User: The target is a DUF6894 family protein from Mesorhizobium: MPRFFFDLADDGEIHPDTEGVDLPTLESVENEATRALLEIVKDQKSHGFREVAFRVRDQASQLFVVKVTFELSREVRDG

The starting binder is a nanobody, numbered sequentially along its chain: QVQLVESGGGLVQAGGSLRLSCAASGFTISTGITHWYRQAPGKEREWVAAIIGSGGDTHYADSVKGRFTISRDNAKNTVYLQMNSLKPEDTAVYYCNVYRLGPNPARKNYWGQGTQVTVSS

Folding the sequences together gives this model.
Amino acid sequence: MPRFFFDLADDGEIHPDTEGVDLPTLESVENEATRALLEIVKDQKSHGFREVAFRVRDQASQLFVVKVTFELSREVRDG
Amino acid sequence: QVQLVESGGGLVQAGGSLRLSCAASGFTISTGITHWYRQAPGKEREWVAAIIGSGGDTHYADSVKGRFTISRDNAKNTVYLQMNSLKPEDTAVYYCNVYRLGPNPARKNYWGQGTQVTVSS
């Protein structure tokens, strides 16, 4: 079963995945990256802008990136 | 604090059944990828089964297909391995591993301490 690595980029801060996980198909890798990323974003909000991504690789090469951008913009009144 | 506790191992005659449990605390087990591995004396650890993600997709090593079933009970925060038609070759220490892509970027892998399964002929 192939091993995949999910490097997390959270507002520019990079968290390498040094361990990885065995997953049977590329589709399962894509589904897990997407599910986990949305759960990270759902569990906390920033009150402005947040960009979170998984950069997914195998042992040989980078395969894909999944990214979520959250933005909360408030209407500003003078006061 | 994340903790995995395996249980359900023991001595059983060939042809018998056992159900292993991997109970998680400190996180929701459905947010991780759960693997069962086993290691017999003098052998390398081998992958047995996986249950993946919130959808609960299951996968098995060829040596156990049709005999073993991995499942998850989200209400009990527990993954099970139902082992039927056991053979002496299934004798090993069985380990639960959870890989978690959650919000803690520093630690993703969690291992239980293992549970012994012994199948007598």
């Amino acid at each position: 079963m192939p091993r995949f690595f999910f490097d997390l980029a959270d507002d520019g801060e990079i968290h390498p995945d040094t361990e990885g996980v065995d997953l049977p198909t590329l589709e399962s890798v894509e589904n897990e990256a997407t599910r986990a990323l949305l759960e990270i974003v759902k569990d906390q909000k920033s009150h402005g802008f947040r960009e979170v991504a998984f950069r997914v690789r195998d042992q040989a090469s980078q395969l894909f990136v999944v990214k979520v951008t959250f933005e909360l913009s408030r209407e500003v009144r003078d006061g | 604090q994340v903790q995995l506790v395996e249980s359900g191992g023991g001595l059983v005659q060939a042809g018998g059944s056992l159900r292993l449990s991997c109970a998680a605390s400190g996180f929701t087990i459905s947010t991780g990828i759960t693997h069962w591995y086993r290691q017999a004396p003098g052998k390398e650890r081998e992958w047995v089964a996986a249950i993946i993600g919130s959808g609960g997709d299951t996968h098995y090593a060829d040596s156990v297909k049709g005999r073993f079933t991995i499942s998850r009970d989200n209400a009990k925060n527990t993954v099970y391995l139902q082992m039927n038609s056991l053979k002496p070759e299934d004798t090993a220490v069985y380990y639960c591993n959870v890989y978690r892509l959650g919000p803690n970027p520093a630690r993703k892998n969690y291992w239980g301490q293992g549970t012994q399964v012994t199948v007598s002929s």

Model: All structures and binding outcomes here are computed predictions, not laboratory measurements.

User: Were the binder to carry p.Pro105Gln and p.Asn109Tyr, how would it fare against the starting design? In its CDR3 loop, Pro105 touches target Leu8 and His15, and Asn109 hydrogen-bonds to target Glu19.

Model: Likely worse, so the start remains the running best. The variant cannot be placed reliably on the target, so contacts offer no explanation.

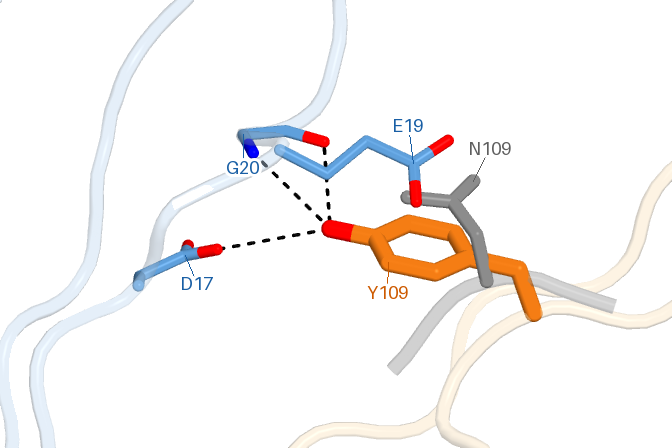
Binder p.Asn109Tyr near target Asp17, Glu19 and Gly20, with the old side chain gray, the new orange and target residues blue. Dashes in these pictures mark polar contacts in a single prediction; the discussion ignores those that don't recur across predictions.

User: Do p.Gly102Trp and p.Asn104Ser improve affinity? Gly102 grazes target Ile40, while Asn104 has no lasting contact.

Model: Yes, predicted affinity improves, making this the running best. Trp102 rests against Glu39, Ile40 and Asp43 on a target helix, and binder Arg107 gains hydrogen bonds to the target backbone. Ser104 stays unengaged, so the large ring covering the helix probably explains the gain.

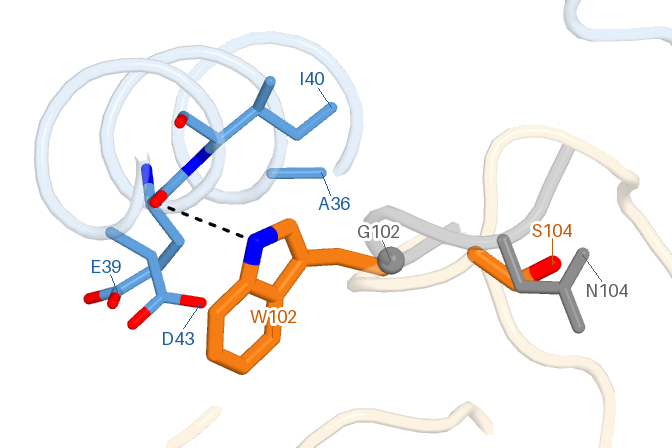
Binder p.Gly102Trp and p.Asn104Ser with target Glu39, Ile40 and Asp43.

User: What do p.Tyr99Phe, p.Trp102His and p.Pro105Thr do to binding? Tyr99 touches target Phe6, Gly20 and Val21 and hydrogen-bonds to Asp17. Trp102 covers the helix, and Pro105 meets target His15.

Model: They greatly weaken predicted binding. Phe99, lacking the hydroxyl, loses Asp17 and also Phe6; His102 only skims the helix, and Thr105 disengages. Any of these losses could contribute.

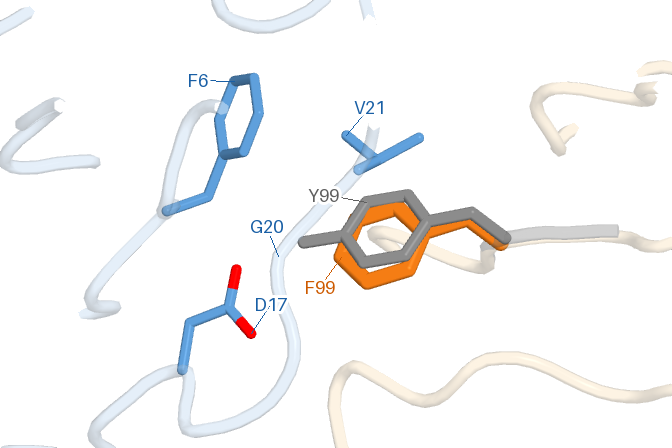
Binder p.Tyr99Phe with target Phe6, Asp17 and Val21.

User: How would p.Ile52Trp with p.Tyr99Asn fare? Ile52, in CDR2, touches target Leu23, Pro24 and Glu32, while Tyr99 bridges target Phe6, Asp17, Gly20 and Val21.

Model: Likely worse than the running best. Trp52 adds target Ser28, but Asn99 keeps only Val21, probably being too short to replace the ring.

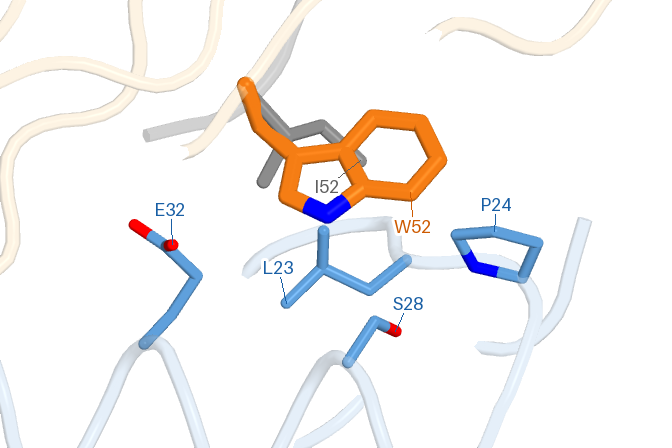
Binder p.Ile52Trp with target Leu23, Pro24, Ser28 and Glu32.

User: Do p.Tyr99Gln and p.Pro105Phe give better affinity? Tyr99 holds that same patch, and Pro105 touches target His15.

Model: No, predicted affinity is far poorer. Gln99 hydrogen-bonds to target Asp22 but leaves Phe6 and Asp17, and Phe105 finds no stable partner. New polar bonds apparently cannot make up for the lost contacts.

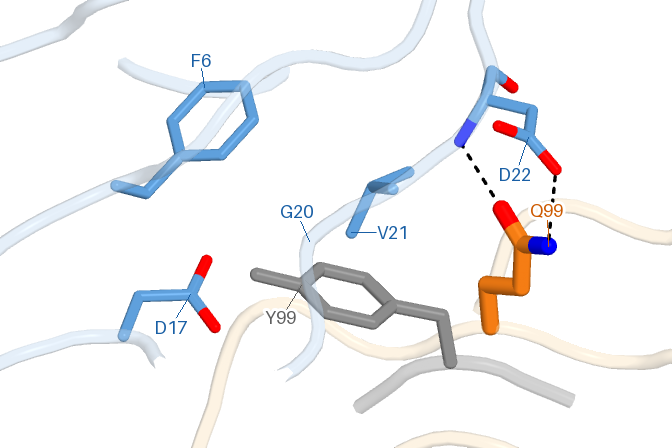
Binder p.Tyr99Gln with target Phe6, Asp17 and Asp22.

User: What does pairing p.Ile52Asn with p.Tyr99Gln do? Ile52 lies against target Leu23, Pro24 and Glu32, and Tyr99 against the Phe6 patch.

Model: Modelled binding weakens sharply. Gln99 again turns to target Asp22, while Asn52 merely brushes Glu32 and Arg35. Both amides probably sacrifice hydrophobic packing.

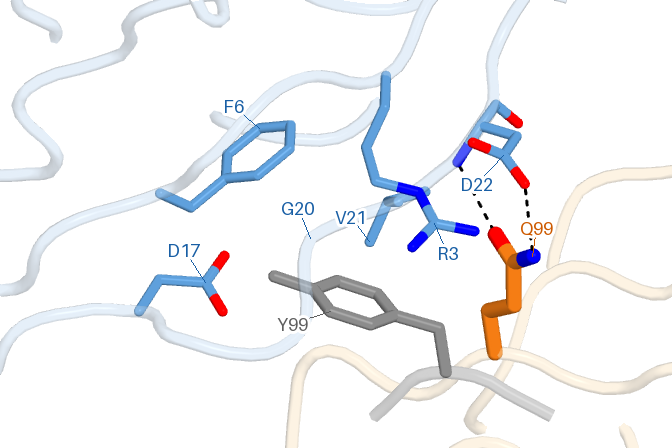
Binder p.Tyr99Gln with target Phe6, Val21 and Asp22.

User: How would the binder fare with p.Thr34Ser, p.Leu101Met and p.Ala106Ser? Of the old residues, only Leu101 consistently touches the target, at Phe6, Glu32, Ala36 and Phe54.

Model: Likely better, and all three enter the running best. Met101, also hydrophobic, keeps those partners, neither serine engages, and binder Arg107 gains target Phe54. The contacts do not clearly explain the improvement.

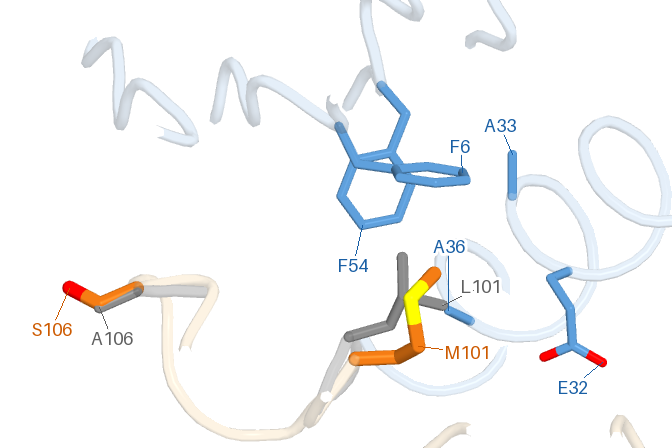
Binder p.Leu101Met and p.Ala106Ser with target Phe6, Ala36 and Phe54.

User: Do p.Ser30Leu and p.Tyr99Arg raise affinity? Ser30 grazes target Arg35, and Tyr99 bonds to target Asp17 while covering Phe6.

Model: No, expected affinity falls. Leu30 has no lasting contact. Arg99 forms a salt bridge with Asp17 but loses Phe6, suggesting that matching charge is not enough here.

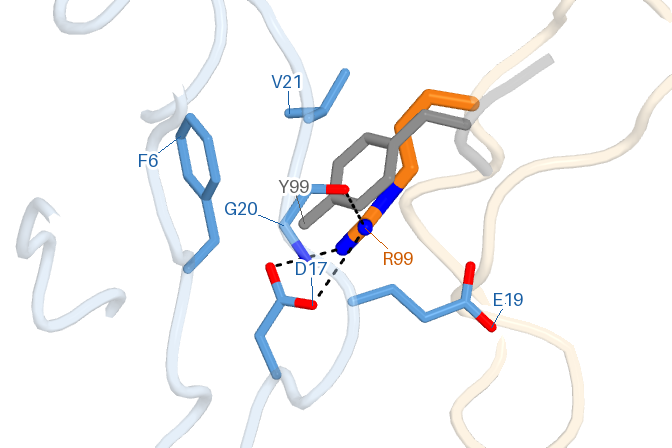
Binder p.Tyr99Arg with target Phe6, Asp17 and Gly20.

User: What do p.Ile52Asp, p.Pro105Trp and p.Asn109Arg do? Ile52 touches target Leu23, Pro24 and Glu32, Pro105 touches target His15, and Asn109 hydrogen-bonds to target Glu19 and Gly20.

Model: They weaken predicted binding. Trp105 disengages, Asp52 sits by the similarly negative Glu32, and Arg109 forms a salt bridge with Glu19 but nears target Arg3. Repulsion between like charges may outweigh that bridge.

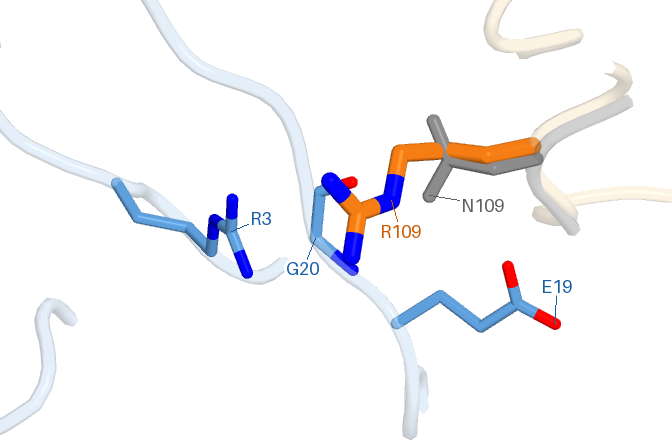
Binder p.Asn109Arg with target Arg3, Glu19 and Gly20.

User: How would p.Gly32Tyr, p.Met101Leu and p.Trp102Gly fare? Gly32 is unengaged, Met101 meets target Phe6, Glu32, Ala36 and Phe54, and Trp102 covers target Ala36, Glu39 and Ile40.

Model: Likely far worse. Tyr32 stays unengaged and Leu101 keeps the same partners, but Gly102 scarcely reaches the target. Losing the ring is the most plausible cause.

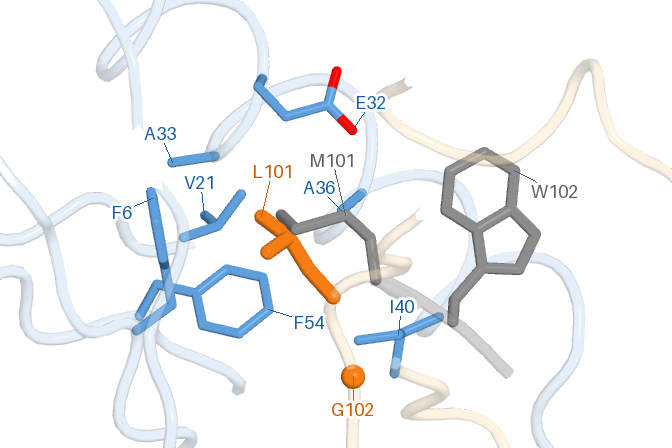
Binder p.Met101Leu and p.Trp102Gly with target Phe6, Ala36 and Ile40.

User: Do p.Trp102His and p.Asn109His improve affinity? Trp102 lies on the target helix, and Asn109 bonds to target Glu19 and Gly20.

Model: No, computed affinity is poorer. His102 hydrogen-bonds to target Asp43 but loses Ala36, and His109 loses the side-chain bond to Glu19. The smaller ring at 102 and that missing bond may both matter.

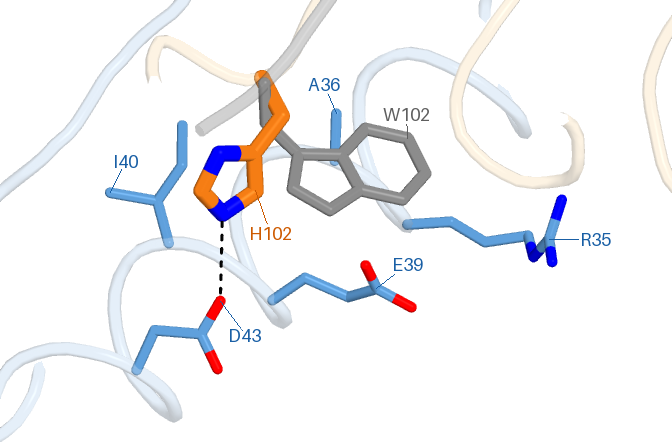
Binder p.Trp102His with target Ala36, Glu39, Ile40 and Asp43.

User: What happens with p.Ile52Val, p.Lys108Asn and p.Asn109Leu? Ile52 touches target Leu23, Pro24 and Glu32. Lys108 grazes target Glu19, to which Asn109 bonds.

Model: Predicted binding drops steeply. Val52 loses Pro24, Asn108 remains peripheral, and Leu109 touches Glu19 without hydrogen bonds. A hydrocarbon side chain probably suits that acidic spot poorly.

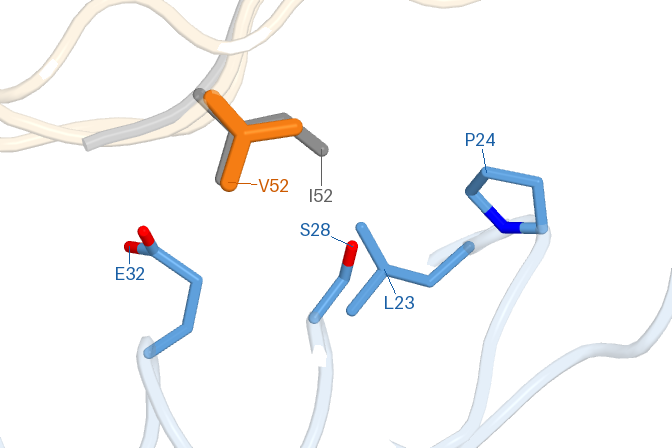
Binder p.Ile52Val with target Leu23, Pro24 and Glu32.

User: Were the binder to carry p.Gly53Ser and p.Met101Leu, how would it fare? Gly53's backbone hydrogen-bonds to target Glu32, and Met101 touches target Phe6, Glu32, Ala36 and Phe54.

Model: Likely better, so this becomes the running best. Ser53 keeps the backbone bond and adds another to Glu32 through its hydroxyl, while Leu101 loses Phe54. The added bond plausibly helps, though neither change is tested alone.

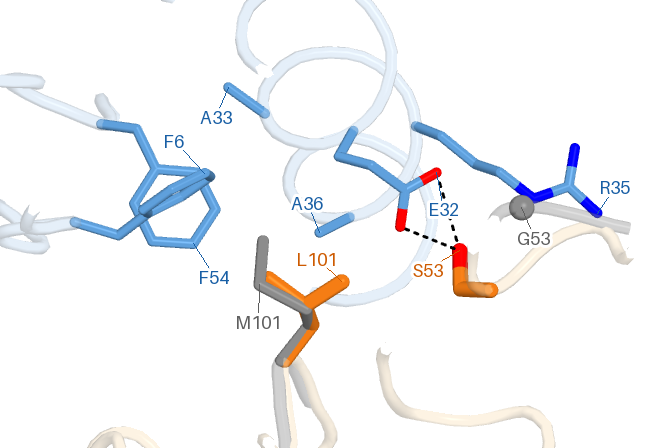
Binder p.Gly53Ser and p.Met101Leu with target Phe6, Glu32 and Ala36.

User: Do p.Tyr99Met and p.Leu101Asp give better affinity? Both old residues touch target Phe6, with Tyr99 also bonding to target Asp17.

Model: No, predicted affinity is much poorer. Met99 retains only target Val21, and Asp101 disengages. A carboxylate probably fits badly between hydrophobic Phe6 and the target's acidic Glu32.

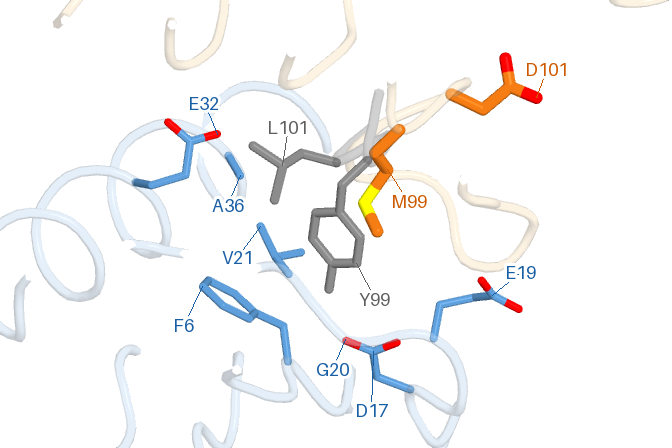
Binder p.Tyr99Met and p.Leu101Asp with target Phe6, Val21 and Glu32.

User: What do p.Trp102Ser and p.Arg107Phe do to binding? Trp102 covers the helix, and Arg107 lies against target Phe6, Asp17 and Phe54.

Model: They greatly weaken modelled binding. Neither replacement keeps a stable contact, so CDR3 seems to lose its hold on both surfaces.

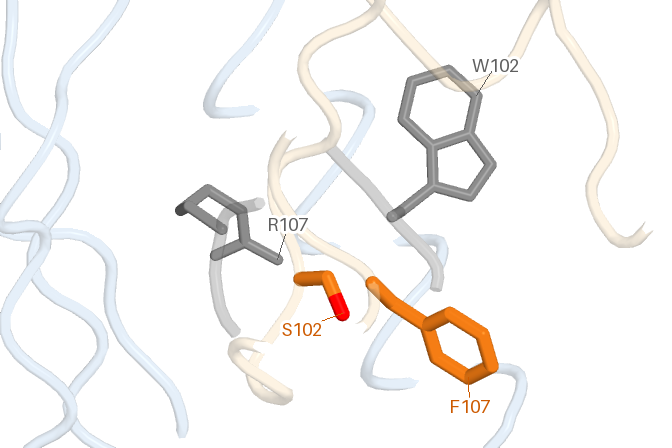
Binder p.Trp102Ser and p.Arg107Phe, with the old binder overlaid on the new pose and no target residue near enough to draw.

User: How would p.Tyr99Trp with p.Arg107Tyr fare? Both old residues touch target Phe6 and Asp17.

Model: Likely far worse. Trp99 keeps target Phe6 and Val21 but loses Asp17, while Tyr107 bonds to Asp17 but leaves Phe6 and Phe54. An aromatic ring alone appears insufficient at either position.

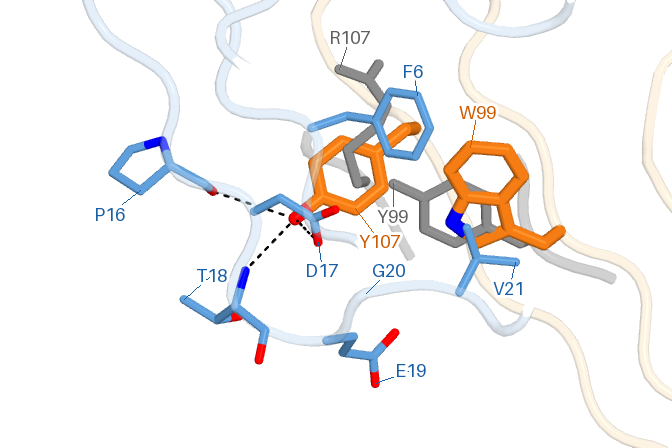
Binder p.Tyr99Trp and p.Arg107Tyr with target Phe6, Asp17 and Val21.

User: Do p.Trp47Tyr, p.Arg107Tyr and p.Asn109Phe improve affinity? Framework Trp47 touches target Met1, Arg107 meets target Phe6, Asp17 and Phe54, and Asn109 bonds to target Glu19 and Gly20.

Model: No, expected affinity is far poorer. Tyr47 keeps Met1, and Tyr107 bonds to the target backbone but loses Phe54. Phe109 gives up the asparagine's hydrogen bonds, probably a substantial part of the cost.

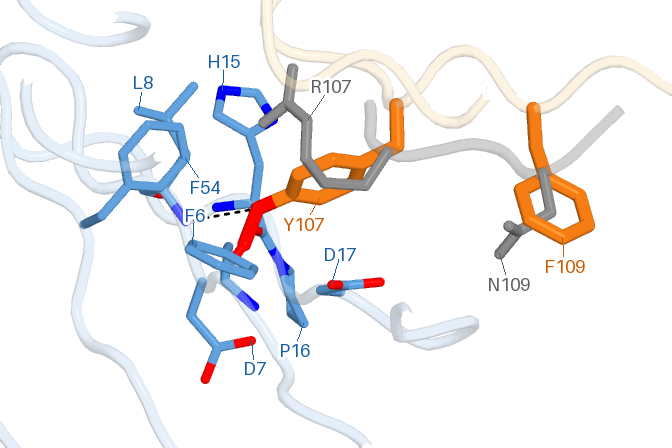
Binder p.Arg107Tyr and p.Asn109Phe with target Phe6, Leu8, Asp17 and Phe54.

User: Which design is best overall, and what does this target want?

Model: The best carries p.Thr34Ser, p.Gly53Ser, p.Gly102Trp, p.Asn104Ser and p.Ala106Ser. Its interface is confidently modelled, and it is predicted to bind far better than the start: QVQLVESGGGLVQAGGSLRLSCAASGFTISTGISHWYRQAPGKEREWVAAIISSGGDTHYADSVKGRFTISRDNAKNTVYLQMNSLKPEDTAVYYCNVYRLWPSPSRKNYWGQGTQVTVSS

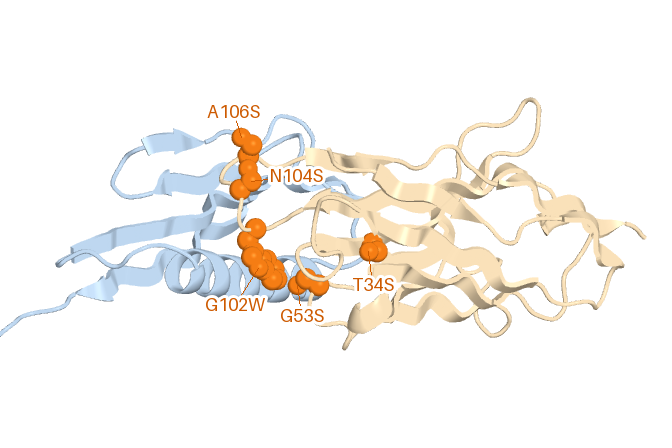
The final complex, with the target pale blue, the binder pale orange and side chains differing from the start as orange spheres.

In the binder's CDR3, the predictions favor tyrosine at 99, which both packs against target Phe6 and hydrogen-bonds to Asp17. They favor leucine or methionine at 101 against target Phe6 and Ala36, and tryptophan at 102 across the helix. Arginine suits 107, beside target Phe6, Asp17 and Phe54, and asparagine suits 109, bonding to target Glu19 and Gly20. Proline at 105 keeps a contact with target His15 that its replacements lack.

In CDR2, they favor isoleucine at 52 and serine at 53 against target Glu32. Binder Ile33, His35 and Tyr37, never varied, support the target stretch from Val21 to Leu23.

They disfavor replacing Tyr99, shrinking Trp102, placing acids at 52 or 101, and putting hydrophobic residues at 109. Because every variant combines changes, each preference remains an inference.